# Tuning a nanobody against a bacterial HxlR-type protein

The target, a bacterial HxlR-type helix-turn-helix domain protein: MKQSILCPKFEKAVSLLSQRWTALVIYQMLESPQRFGEIQAAIGISGKVLSDRLKDMEQEELIKRDVYPETPVVIEYSLTEKGRSLETVLRDIENWSQDWIEIDRQSETGS

The starting nanobody: QVQLVESGGGLVQPGRSLRLSCAASGYTVSDFYNAWYRQAPGKQRELVASIDDNGGTDYADSVKGRFTISRDNGKNTVYLQMNSLKPEDTAVYYCNVVELDYWGQGTQVTVSS

The site spans the target's helices, strands and a loop. Phe36, Val67, Pro72, Val73 and Ile75 offer hydrophobic surface, while Lys48, Asp52, Lys55, Glu58 and Arg65 carry charge.

All structures and binding effects here are computed, not measured. Numbering is sequential along each chain rather than by an antibody scheme. Each trial makes substitutions in the parent sequence, the best nanobody so far.

## CDR1 and the helical face

What does Asp31Lys/Gly56Ser do? It is predicted to weaken binding. The binder's Asp31 forms a salt bridge with the target's Lys48, while position 56 has no steady contact. The variant cannot be placed confidently, but repulsion between two lysines is a plausible cost.

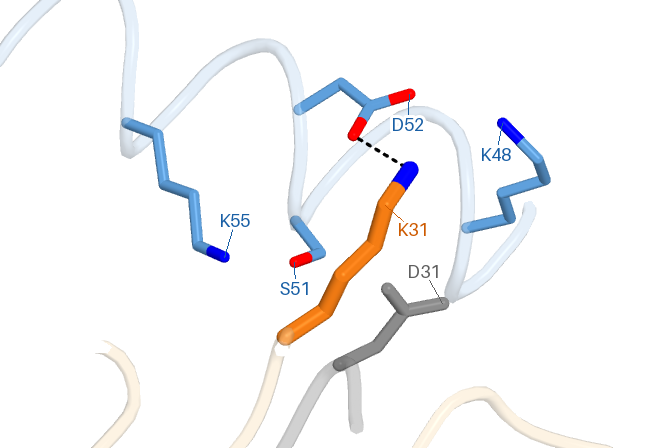
Asp31Lys near target Lys48, Ser51, Asp52 and Lys55, with the old side chain gray, the new one orange and target residues blue. Here and below, any dashes link polar atoms that lie close in one sampled model; a bond that most other predictions lack is treated as absent in the text.

How does Ser30Leu/Asp31Tyr fare? It comes out far behind in the prediction. The binder's Ser30 only grazes the target's Lys55, and tyrosine cannot replace Asp31's charge. With no reliable pose, lost charge and added bulk both remain possible causes.

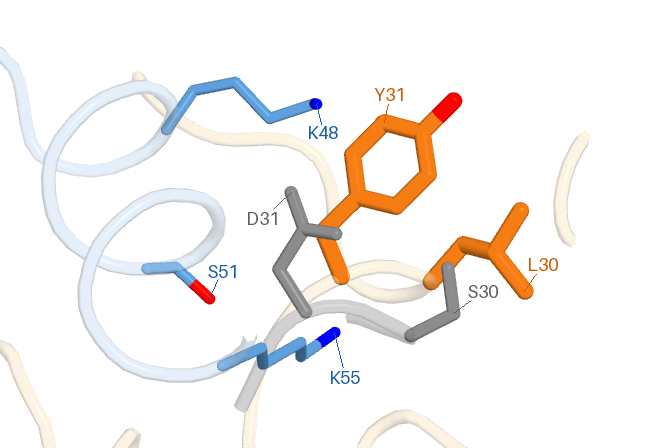
Ser30Leu/Asp31Tyr near target Lys48, Ser51 and Lys55.

What about Asp31Lys/Leu100Phe? The pair is predicted to be very damaging. Besides reversing the charge at 31, it enlarges the CDR3 leucine that rests against the target's Phe36. The ring may fit poorly, though the pose is too uncertain to tell.

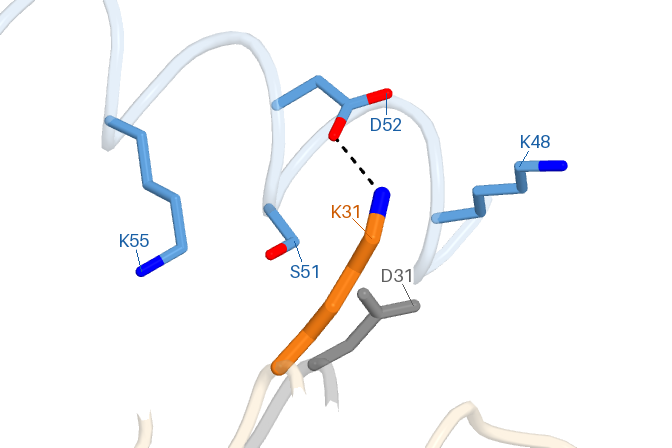
Asp31Lys beside target Lys48, Ser51, Asp52 and Lys55.

## CDR2 and the neighborhood of Arg65

Where does Thr28Asp/Asp53Thr land? It comes out behind in the prediction, without a dependable pose. The binder's Thr28 has no steady partner, but Asp53 pairs with the target's Lys55 and Arg65. Neutral threonine cannot make those salt bridges, which may matter in this parent.

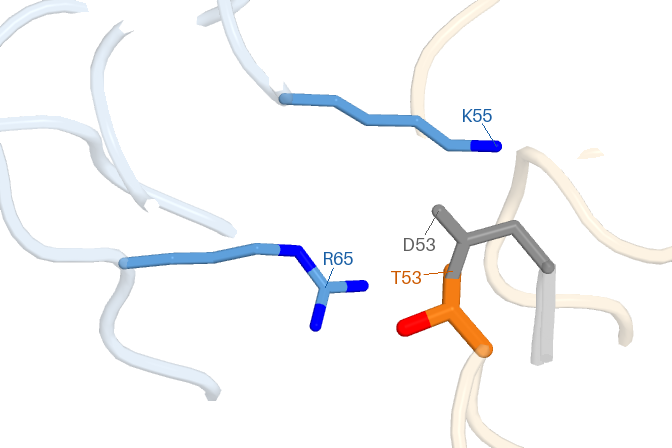
Asp53Thr with target Lys55 and Arg65.

What follows from Ala35Val/Asn54Asp? It is predicted to strengthen binding greatly and becomes the parent sequence. Neither original residue has a steady contact; Val35 now brushes the target's Val73, and Asp54 still has none. The salt bridge to the target's Arg65 passes from the binder's Asp53 to the binder's Asp52. CDR2 may settle differently, but these small changes do not fully explain the gain.

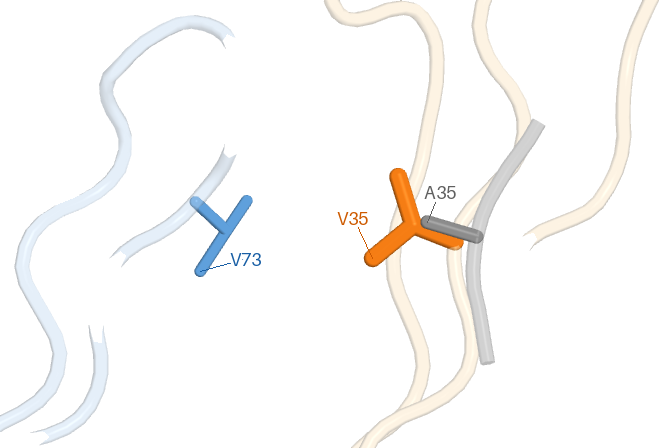
Ala35Val next to target Val73.

How does Tyr33Glu/Asp53Arg compare? It is predicted to weaken binding severely, and no trustworthy pose emerges. The binder's Tyr33 covers the target's Val67, Val73 and Ile75, a nonpolar patch where a carboxylate would probably be costly to bury. Position 53 also loses the charge that pairs with the target's Lys55, so the two effects cannot be separated.

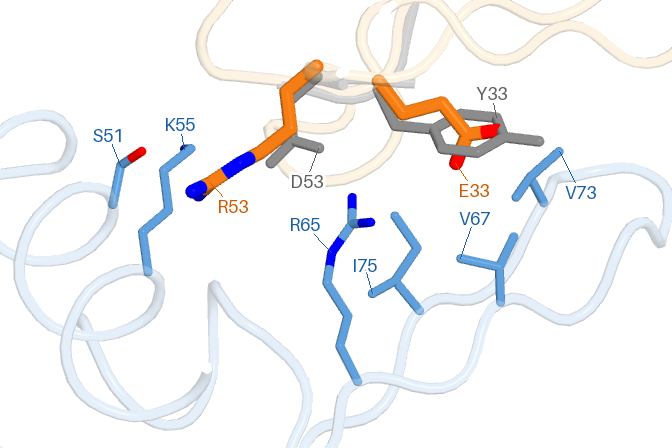
Tyr33Glu/Asp53Arg laid onto the parent's pose, with target Lys55, Arg65, Val67, Val73 and Ile75.

## The surface around Phe36 and Ile75

What is the effect of Phe32Val/Glu99Val? The prediction puts it far behind, with its placement unresolved. The binder's Phe32 lies against the target's Phe36 and Ser51, while Glu99 touches Phe36 and Ile75 and, in this parent, pairs with Arg65. Two short valines probably surrender both reach and charge.

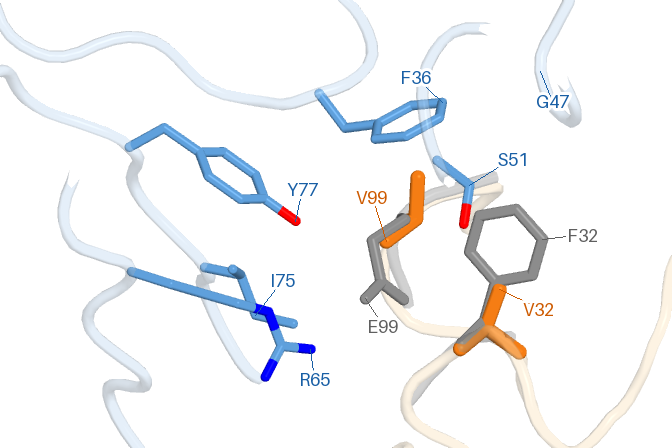
Phe32Val/Glu99Val laid onto the parent's pose, with target Phe36, Ser51, Arg65 and Ile75.

And Asp31Gly/Leu100Gly? This is predicted to be highly damaging. Glycine removes the side chains that meet the target's Lys48 and Phe36, and it may loosen both loops. The model offers no firm pose.

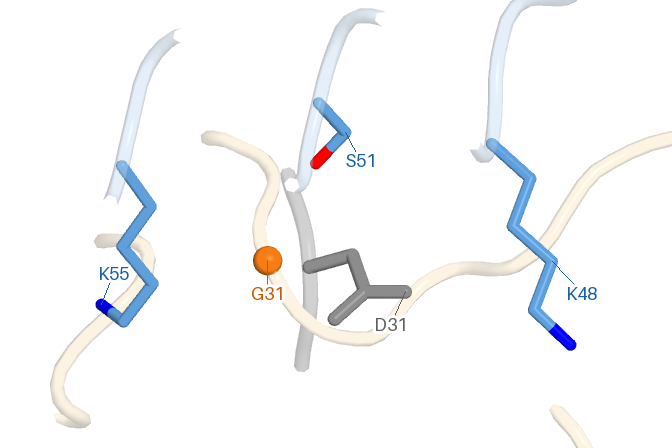
Asp31Gly near target Lys48, Ser51 and Lys55.

What happens with Val98Trp/Leu100Arg? Predicted binding weakens sharply. The binder's Val98 nestles against the target's Val73 and Ile75, where tryptophan may be too large, and arginine puts a charge where leucine meets Phe36. Both explanations are tentative, since the pose is uncertain.

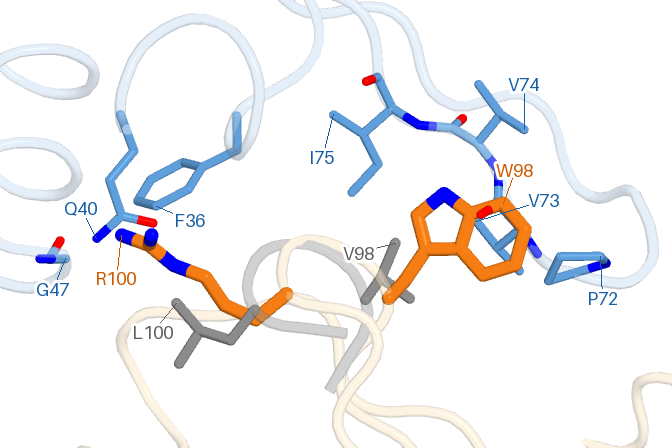
Val98Trp/Leu100Arg laid onto the parent's pose, with target Phe36, Pro72, Val73 and Ile75.

How does Tyr33Gly/Val98Leu perform? It comes out far behind in the prediction and lacks a clear pose. Both original residues contact the target's Val73 and Ile75. Glycine presumably leaves a gap that the longer leucine does not make up for.

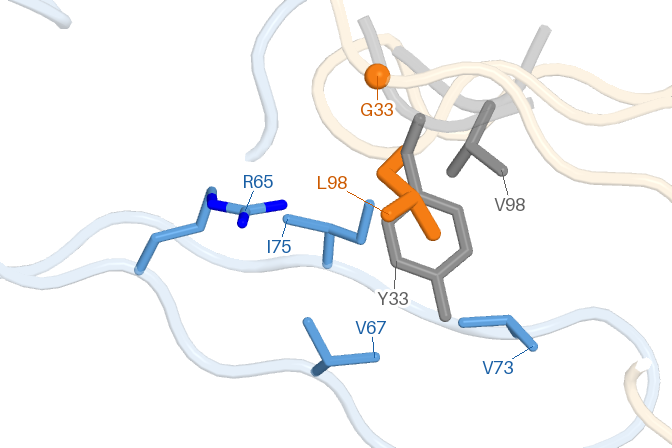
Tyr33Gly/Val98Leu with target Val67, Val73 and Ile75.

What comes of Phe32Asn/Tyr33Phe? It is predicted to weaken binding greatly, with no convincing placement. Position 33 keeps a ring for the target's valines and loses only a hydroxyl. The likelier cost is the small, polar Asn32 replacing the ring that meets the target's Phe36.

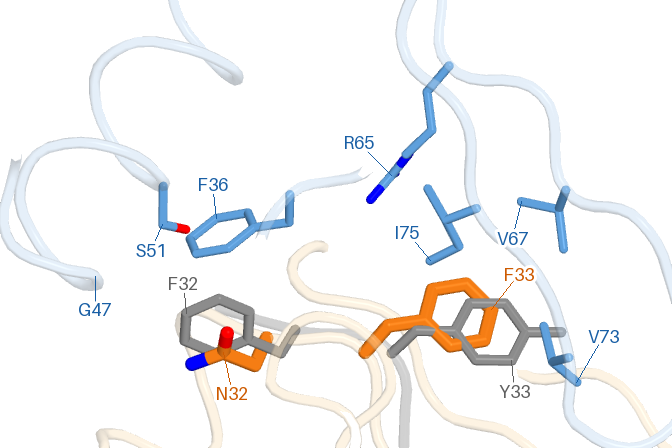
Phe32Asn/Tyr33Phe with target Phe36, Ser51, Val67, Val73 and Ile75.

What does Thr28Asp/Tyr33Met bring? It is predicted to be advantageous and is carried forward as the parent sequence. Position 28, previously without a partner, gains a salt bridge to the target's Lys48. Flexible, nonpolar Met33 keeps tyrosine's contacts with the target's Val67 and Ile75, though not Val73. Either may help, and Thr28Asp's earlier setback alongside Asp53Thr shows how little one pair reveals about a single substitution.

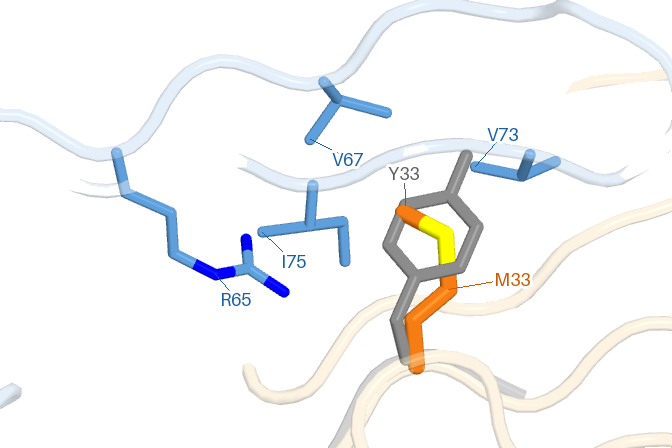
Tyr33Met with target Val67, Val73 and Ile75.

Where does Val98Ile/Glu99Leu leave the design? It falls far behind in the prediction, with no secure pose. Isoleucine adds a carbon against the target's Val73 and Ile75, and leucine cannot keep Glu99's salt bridge to the target's Arg65. Crowding, lost charge or both could be responsible.

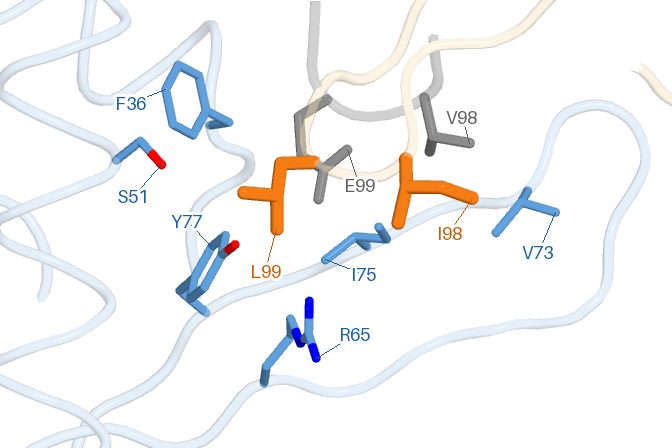
Val98Ile/Glu99Leu with target Phe36, Arg65, Val73 and Ile75.

## The polar rim

How does the design respond to Asp31Asn/Phe32Gln? The pair is predicted to be severely damaging. Asn31 keeps a backbone hydrogen bond to the target's Ser51 but loses the Lys48 salt bridge. Gln32 also hydrogen-bonds to Ser51 but gives up the Phe36 contact, and the binder's Leu47 leaves the target's Val73. One added hydrogen bond apparently cannot repay these losses.

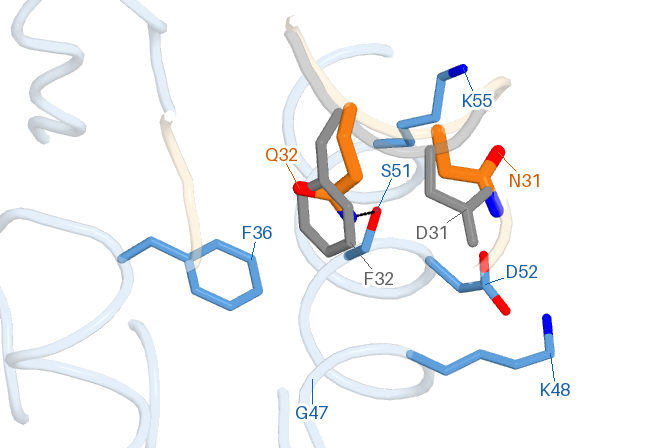
Asp31Asn/Phe32Gln with target Phe36, Lys48 and Ser51.

What about Asp52Pro/Glu99Asp? It is predicted to weaken binding substantially. Both original residues form salt bridges with the target's Arg65, and neither replacement does. Pro52 has no steady contact, while Asp99 keeps the target's Phe36, loses Ile75, and touches and hydrogen-bonds to Tyr77. Negative charge alone seems insufficient at 99 without glutamate's reach.

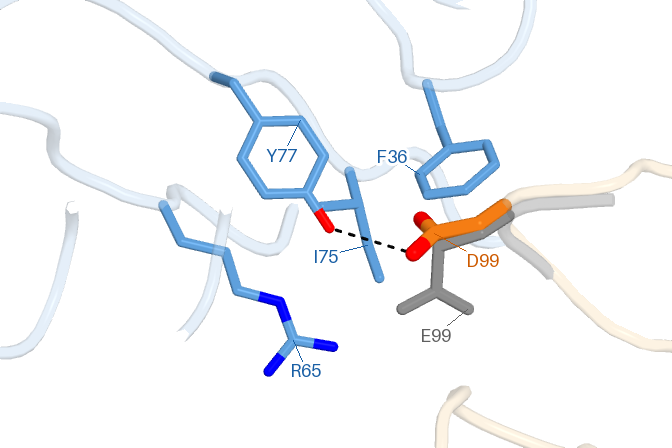
Glu99Asp among target Phe36, Arg65, Ile75 and Tyr77.

How does Asp28Phe/Asp53Asn turn out? It is predicted to be tolerated, coming out about level, and the parent sequence is retained. Phe28 trades the salt bridge with the target's Lys48 for packing against it. Asn53, like the aspartate before it, only skims the target's Arg65. Neither charge seems essential in this parent.

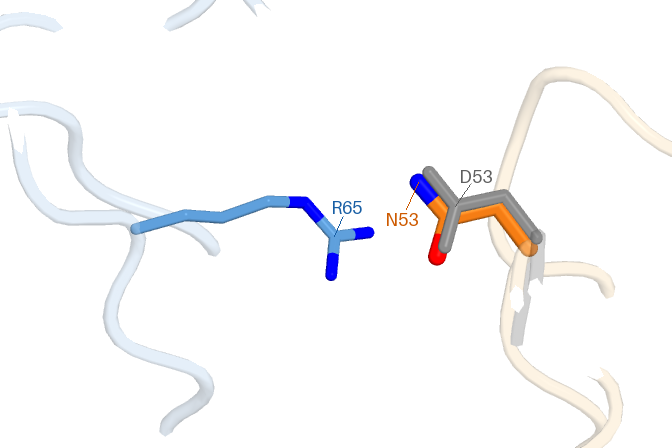
Asp53Asn beside target Arg65.

What does Asn34His/Asp53Arg do? It is predicted to strengthen binding and becomes the parent sequence. Position 34 has no steady contact before or after. Arg53 goes beyond aspartate's glancing touch, lying along the target's Lys55 and Arg65 and forming a salt bridge with Glu58, which may offset the nearby positive charge.

Elsewhere, the binder's Asp31 gains a salt bridge with the target's Lys55, and its Met33 and Val35 pack against Val73 as its Leu47 loses that contact. Neither substitution is tested alone, but the result suggests that glutamate at 33 was the main problem in Tyr33Glu/Asp53Arg.

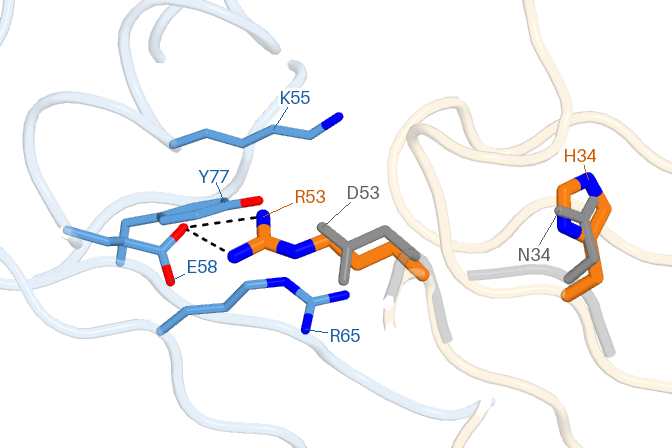
Asn34His/Asp53Arg with target Lys55, Glu58, Arg65 and Tyr77.

## What the target wants from a binder

The best design carries Thr28Asp/Tyr33Met/Asn34His/Ala35Val/Asp53Arg/Asn54Asp. It comes out far ahead of the start in the prediction, with a confidently modelled interface.

Its sequence is: QVQLVESGGGLVQPGRSLRLSCAASGYDVSDFMHVWYRQAPGKQRELVASIDRDGGTDYADSVKGRFTISRDNGKNTVYLQMNSLKPEDTAVYYCNVVELDYWGQGTQVTVSS

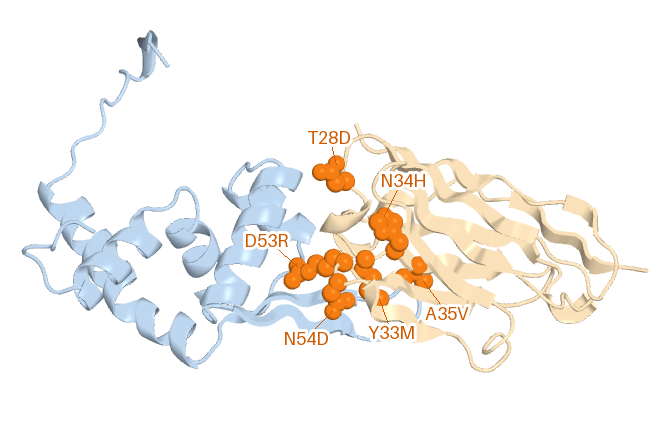
The final complex, with the target pale blue, the binder pale orange and side chains that differ from the start as orange spheres.

The predictions favor a closely fitted hydrophobic center. The binder's Phe32 and Leu100 meet the target's Phe36, while Met33, Val35 and Val98 together cover its Val67, Val73 and Ile75. The framework's Tyr37 and Trp103, never varied, rest on the target's loop at Pro72.

Around that center, the predictions favor well-placed charges: Asp31 for the target's Lys48 and Lys55, the binder's Asp52 and Glu99 for the target's Arg65, and Arg53 for its Glu58. Position 28 appears more permissive, meeting the target's Lys48 with either aspartate or phenylalanine.

They disfavor removing the acid at 31, the ring at 32 or the glutamate at 99, putting glycine or charge at 33 or 100, and enlarging Val98. Because every trial pairs two substitutions, each of these single-position preferences is an inference.